# Minibinder substitutions against a bacterial phasin domain-containing protein

The target is a bacterial phasin domain-containing protein.

Target sequence: MTTTKTQTAIPTFPKFDPEALVALHRANLETWFQAQKILFDYVQTLTRRQAELVNELFARAESFLKGADAKKQPQAYVEEAKQAIEKAMAEAKEAVDLGLKAQAEVVDLFVKRAAANLDEVKKFAA

Starting minibinder: EEELALEAFQAVDDGDEEAFKRIFREIFERNGGKGNPFWFEIVAKMFYDTFKLVFKKIKKKLN

Backbone model:
């Protein structure tokens, strides 16, 4: 049992264990990729839903304009506009809710990673 | 209300994105949507572009 007298100076972070440092870095990278996947999935969902909405709105407008019951009466145009806006509002509420959920999931990932990183540093200091 | 819907579509036809967003926000809030300025701005622009595209396709079809 040899006491080092060169100094029991507190080692810098790079000196405590290279394998532990690599593992910590890999965990942080994994968290970052998980966050990117959450955001990518959200964007992908929005893109798909909007493409479907464009197709639906155009098909409804085309059918309305070609239909025999669409005789260019003002009330019929007003009703079609109302239906389009109601559909848009339902989609808009969902899009905002999904965005807030994706944001919360990303924040939760980073908070949990930060806590885990702190626990690893405490082990080093102990 | 029906008048807000027609005003929103008139704003799209006029190319006035900011007017559309103001009207769309009012309708959104009246329908129980909870405001979040960041997410709403993104979503409102997305719908403005969507309606603009639909109107462009409809105008092509009529000609």
């Amino acid at each position: 049992m040899t006491t080092t007298k060169t100094q029991t100076a507190i080692p810098t972070f790079p000196k405590f264990d290279p394998e532990a440092l690599v593992a910590l870095h890999r965990a942080n990278l994994e968290t970052w990729f998980q966050a990117q996947k959450i955001l990518f999935d959200y964007v992908q969902t929005l893109t798909r839903r909007q493409a479907e909405l464009v197709n639906e709105l155009f098909a409804r407008a085309e059918s309305f304009l070609k239909g025999a019951d669409a005789k260019k009466q003002p009330q019929a145009y007003v009703e079609e506009a109302k239906q389009a806006i109601e559909k848009a509002m339902a989609e808009a509420k969902e899009a905002v809710d999904l965005g807030l959920k994706a944001q919360a999931e990303v924040v939760d990932l980073f908070v949990k990673r930060a806590a885990a990183n702190l626990d690893e540093v405490k082990k080093f200091a102990a | 209300e029906e008048e807000l819907a027609l005003e929103a579509f008139q704003a799209v036809d006029d190319g006035d994105e900011e007017a559309f967003k103001r009207i769309f926000r009012e309708i959104f809030e009246r329908n129980g949507g909870k405001g979040n300025p960041f997410w709403f701005e993104i979503v409102a622009k997305m719908f403005y572009d969507t309606f603009k595209l639909v109107f462009k396709k409809i105008k092509k079809k009529l000609n």

All structures and binding effects described here are computed predictions, not laboratory measurements.

## Mutant 1: W39H/T50F

With W39H/T50F, the complex is predicted to form far less readily. In the starting design, binder W39 on helix 3 lies against target Y42, G99 and L100 and hydrogen-bonds to Q103, while binder T50 hydrogen-bonds to target Q50. Histidine offers less hydrophobic surface, and phenylalanine adds bulk without a hydroxyl. The mutant has no reliable placement, and either substitution could be responsible.

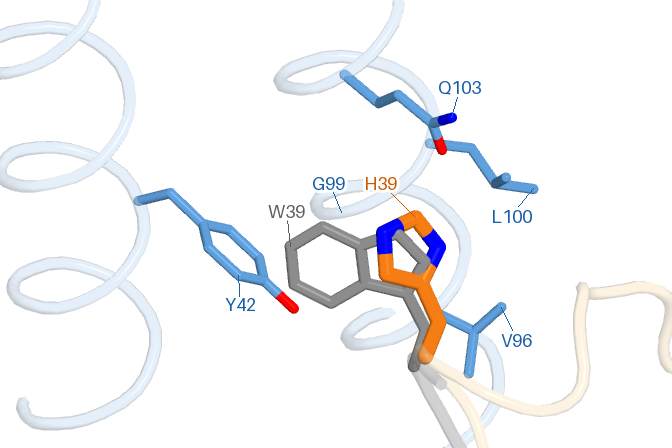
Binder W39H near target Y42, G99, L100 and Q103, with the old side chain gray, the new one orange and target residues blue. Throughout, dashed lines are the polar contacts of just the one model drawn; some don't hold up in repeat predictions, and the text doesn't count them.

## Mutant 2: I27V/F40Y

I27V/F40Y is a large predicted regression from the running best, still the starting design. Binder I27 on helix 2 rests on target I85 and M89, which valine might struggle to reach. Binder F40 only grazes target V96, so an added hydroxyl could matter more within the binder itself. The model settles on no convincing arrangement.

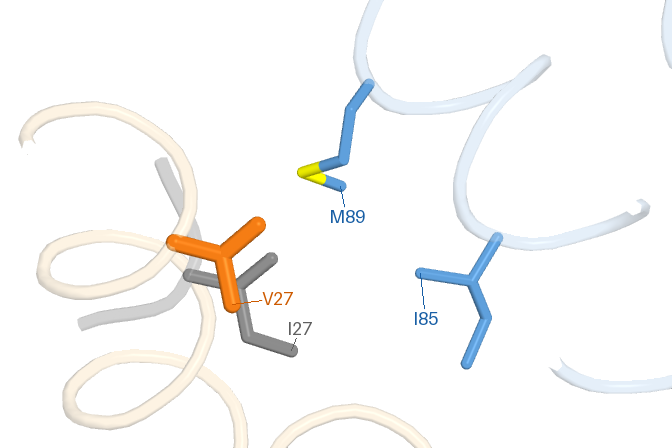
Binder I27V beside target I85 and M89.

## Mutant 3: N31V/W39I

With N31V/W39I present, the binder's hold is expected to tighten. Binder V31 keeps the backbone hydrogen bond to target K93 and adds nonpolar contact with M89 and K93. Binder I39 gives up target Y42 and Q103, keeps G99 and L100, and picks up V96. Both branched side chains plausibly suit this largely hydrophobic helix face, though their contributions are not separated. This becomes the running best.

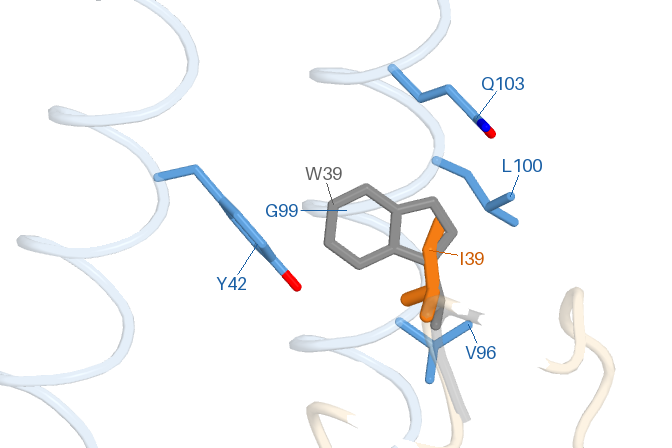
Binder W39I among target Y42, V96, G99, L100 and Q103.

## Mutant 4: V31Y/K34W

Upon V31Y/K34W, the modelled complex forms far less readily. Binder V31 sits against target M89 and K93, and binder K34, in the adjoining loop, just brushes target V96. The two large rings may crowd this corner, but without a credible pose that remains a guess.

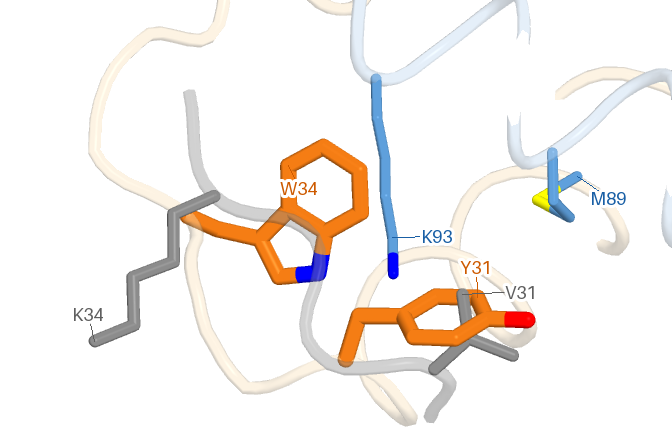
Binder V31Y/K34W overlaid on the running best's pose, with target M89 and K93.

## Mutant 5: I39P/I58M

For I39P/I58M, the prediction is essentially no change from the running best. Binder P39 still meets target V96, G99 and L100, and proline is often tolerated near the start of a helix. Binder M58 keeps target F58 and A61 and reaches L65, but binder T50 loses its hydrogen bond to target Q50. Gains and losses may cancel, and neither substitution is kept.

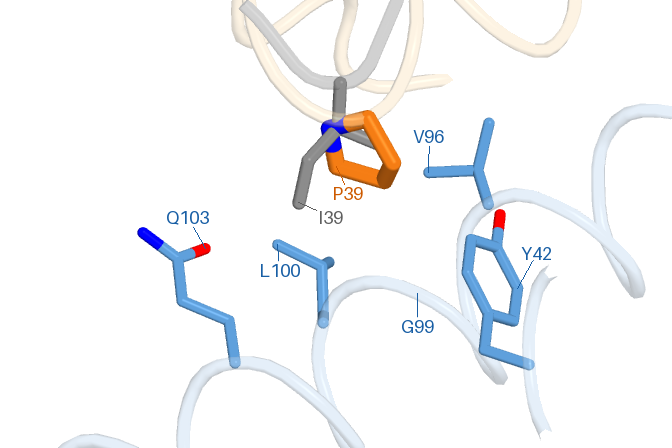
Binder I39P near target V96, G99 and L100.

## Mutant 6: F51L/K61G

Given F51L/K61G, the hold on the target is predicted to loosen greatly. Binder F51 bridges target L57 and A88, on separate helices, whereas leucine leaves L57 for A84, I85 and A88. Glycine removes binder K61's salt bridge to target E62 and its contact with F58. The pose shifts, with binder helix 1 gaining target Y77 while binder A5 and I27 lose target I85. Either substitution could have unseated helix 3.

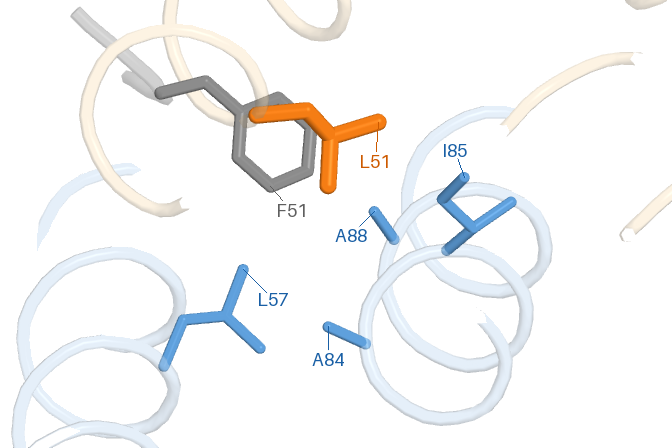
Binder F51L with target L57, A84, I85 and A88.

## Mutant 7: F28L/F40Y

After F28L/F40Y, the computed complex forms much less readily and has no dependable geometry. Binder F28 covers target M89, A92, K93 and V96, a broad patch that leucine probably fills less well. However, F40Y also appeared in mutant 2, so the tyrosine could account for both results.

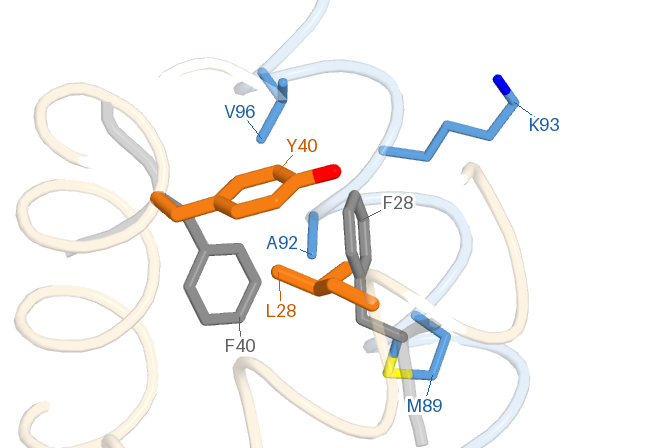
Binder F28L/F40Y, with target M89, A92, K93 and V96.

## Mutant 8: I39F/L53I

I39F/L53I comes out as a predicted step back from the running best. Binder F39 keeps target G99 and L100 but trades V96 for Q103, without the hydrogen bond tryptophan made there. Binder L53 leans on target V54, which isoleucine hardly reaches. Thinner hydrophobic contact at either site could explain the decline.

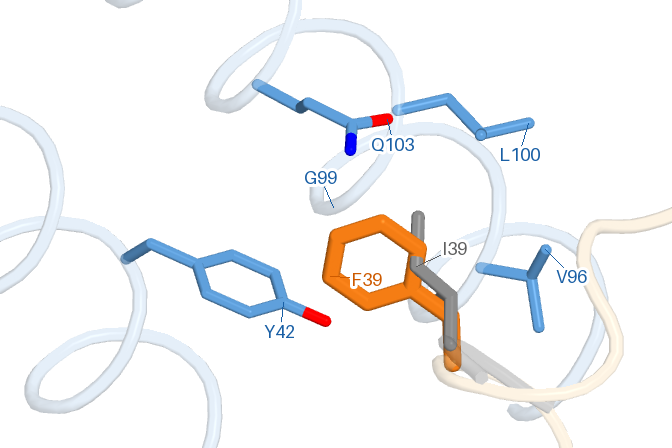
Binder I39F among target V96, G99, L100 and Q103.

## Mutant 9: A5G/F51D

With A5G/F51D in place, the expected hold is far looser, and no clear pose emerges. Glycine removes the methyl that binder A5 sets against target I85 and may destabilize helix 1. Aspartate puts a charge where binder F51 meets nonpolar target L57 and A88. Burying that charge seems the larger cost, although it is not tested alone.

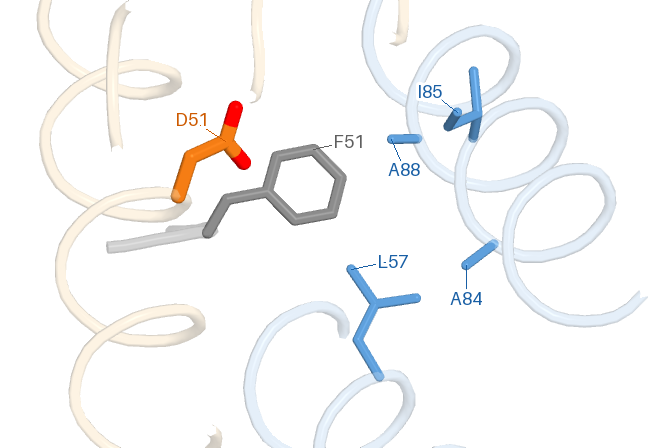
Binder F51D near target L57, A84, I85 and A88.

## Mutant 10: F24H/I39L

On introducing F24H/I39L, the complex is predicted to form far less readily and cannot be placed with confidence. Binder F24 lies on target I85, M89 and A92, an unpromising surface for a polar ring. Leucine looks a mild replacement for binder I39 against target V96, G99 and L100, so I suspect the histidine more.

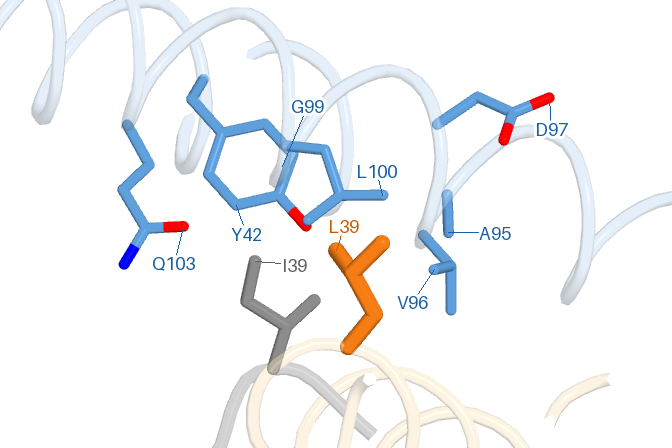
Binder I39L overlaid on the running best's pose, near target V96, G99 and L100.

## Mutant 11: L6V/F28M

L6V/F28M registers as a large predicted regression, with no trustworthy pose. Binder L6 makes only marginal contact with target V78 and A81, while binder F28 spreads from target M89 to V96. Together with mutant 7, this suggests that an aliphatic chain is a poor substitute for that ring, though valine could also weaken helix 1.

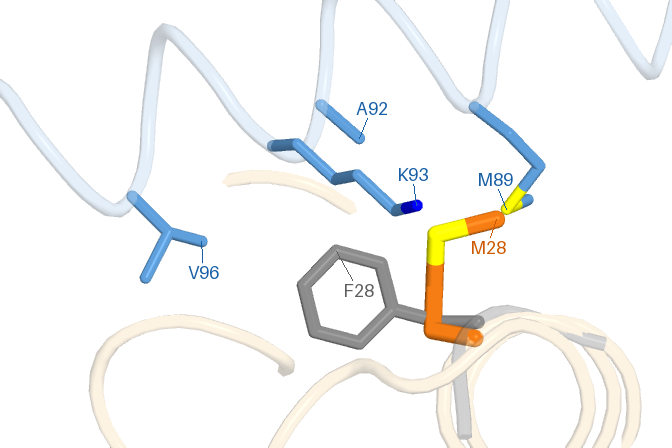
Binder F28M overlaid on the running best's pose, with target M89, A92, K93 and V96.

## Mutant 12: I27R/F51M

When I27R/F51M is present, the modelled hold loosens sharply and the placement becomes uncertain. Arginine brings a charge to binder I27's site on target I85 and M89. Methionine keeps binder position 51 nonpolar but lacks the rigid ring that spans target L57 and A88. Every replacement at either position has fared badly, always alongside another substitution.

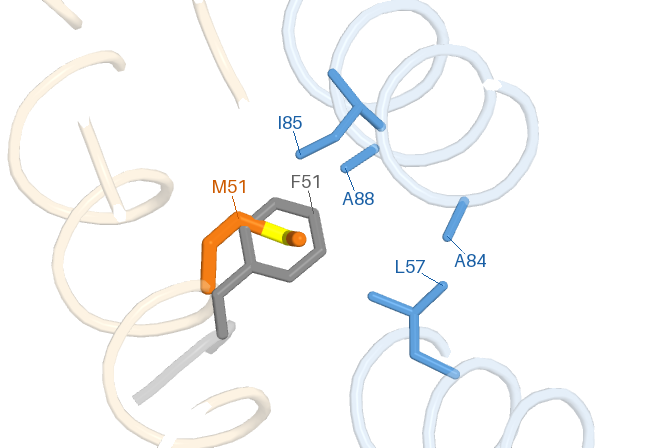
Binder F51M with target L57, A84, I85 and A88.

## Mutant 13: I39W/K57I

Upon I39W/K57I, the predicted complex forms about as readily as the running best. Binder W39 regains target Y42 and the Q103 hydrogen bond while giving up V96. Binder I57 keeps target F58 but loses target V54, as do binder T50 and L53. The exchange appears even, and neither substitution is carried forward.

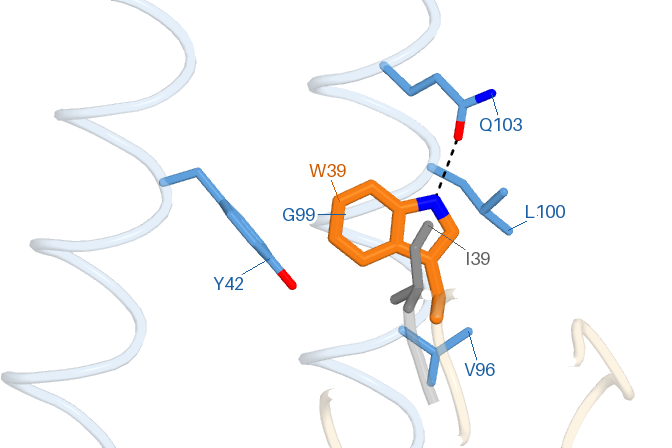
Binder I39W among target Y42, V96, G99, L100 and Q103.

## Mutant 14: V31D/I39W

V31D/I39W amounts to no real predicted change from the running best, which stays in place. Binder D31 loses target M89 but keeps the backbone hydrogen bond to K93 and adds a salt bridge with it. Binder W39 again reaches target Y42 and Q103. This mutant differs from the start only by N31D, which hints that engaging the K93 side chain, by charge or by packing, matters more than replacing tryptophan.

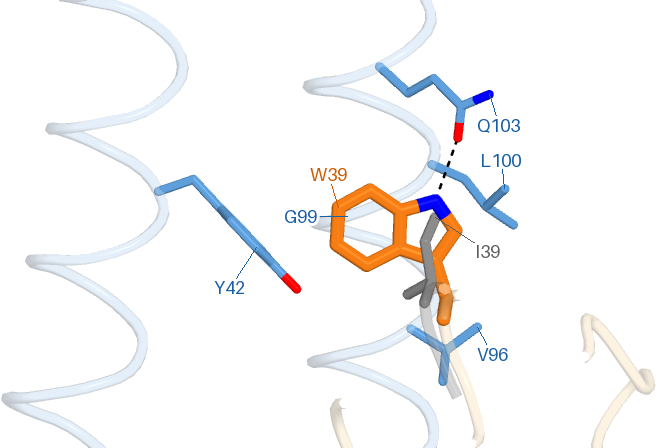
Binder I39W near target Y42, G99, L100 and Q103.

## Mutant 15: A5V/F47H

Provided A5V/F47H is present, the hold is predicted to tighten. Binder V5 adds target A81 to the I85 contact, and nearby binder E2 gains a salt bridge to target K82. Binder H47 relinquishes target Q50 and L53, stays against A88, E91 and A92, and hydrogen-bonds to the A88 backbone. Fuller packing and a polar ring with a bonding partner may both help. This becomes the running best.

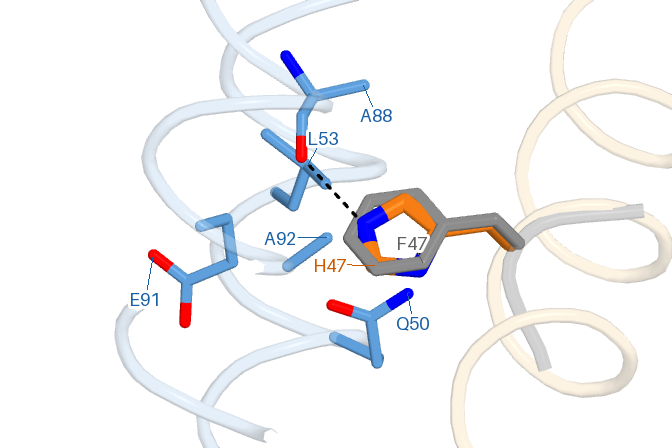
Binder F47H among target Q50, L53, A88, E91 and A92.

## Mutant 16: H47F/I58V

With H47F/I58V, the computed complex forms less readily. Binder F47 recovers target Q50 and L53 but cannot hydrogen-bond to the A88 backbone. The shorter binder V58 keeps target F58 and loses A61, and binder F51 slips off target A84. This is consistent with histidine helping, but the valine could equally explain the drop, and neither substitution is kept.

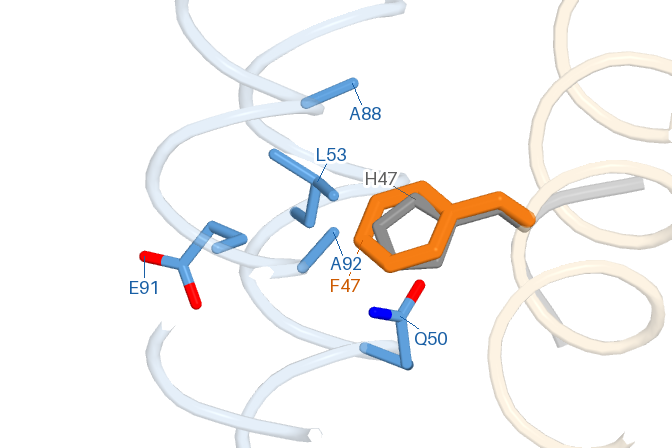
Binder H47F among target Q50, L53, A88, E91 and A92.

## What the target wants

The best design overall is mutant 15, which carries A5V/N31V/W39I/F47H and has a confidently predicted interface.

Final sequence: EEELVLEAFQAVDDGDEEAFKRIFREIFERVGGKGNPFIFEIVAKMHYDTFKLVFKKIKKKLN

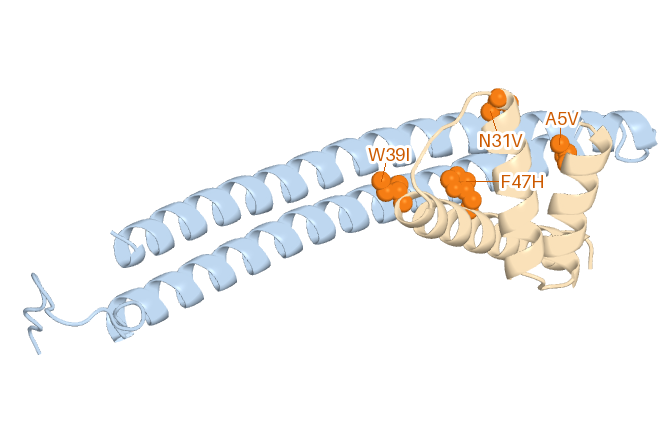
The whole final complex, with the target pale blue, the binder pale orange and side chains that differ from the start as orange spheres.

The predictions favor broad hydrophobic cover of the target helix running from A81 to L100. Binder V5 and F9 take target A81 and I85, while binder F24, I27 and F28 cover the stretch from target I85 to V96. Binder F51 bridges to target L57 on the neighboring helix, where binder V54 and I58 continue the contact. Since substitutions came in pairs, most single-position preferences are inferences, but the safest course is to keep phenylalanine at binder 24, 28 and 51 and isoleucine at 27.

Polar groups appear welcome where they have a partner: binder H47 with the target A88 backbone, T50 with target Q50, E2 with target K82, and K61 with target E62. Binder position 31 accepts valine or aspartate against target K93, and position 39 accommodates isoleucine, proline or tryptophan over target G99 and L100.

The predictions argue against shrinking the central hydrophobic side chains, placing charges or unpartnered polar rings on the nonpolar face, crowding binder 31 and 34 with large aromatics, and introducing tyrosine at binder 40 or glycine in the contacting helices.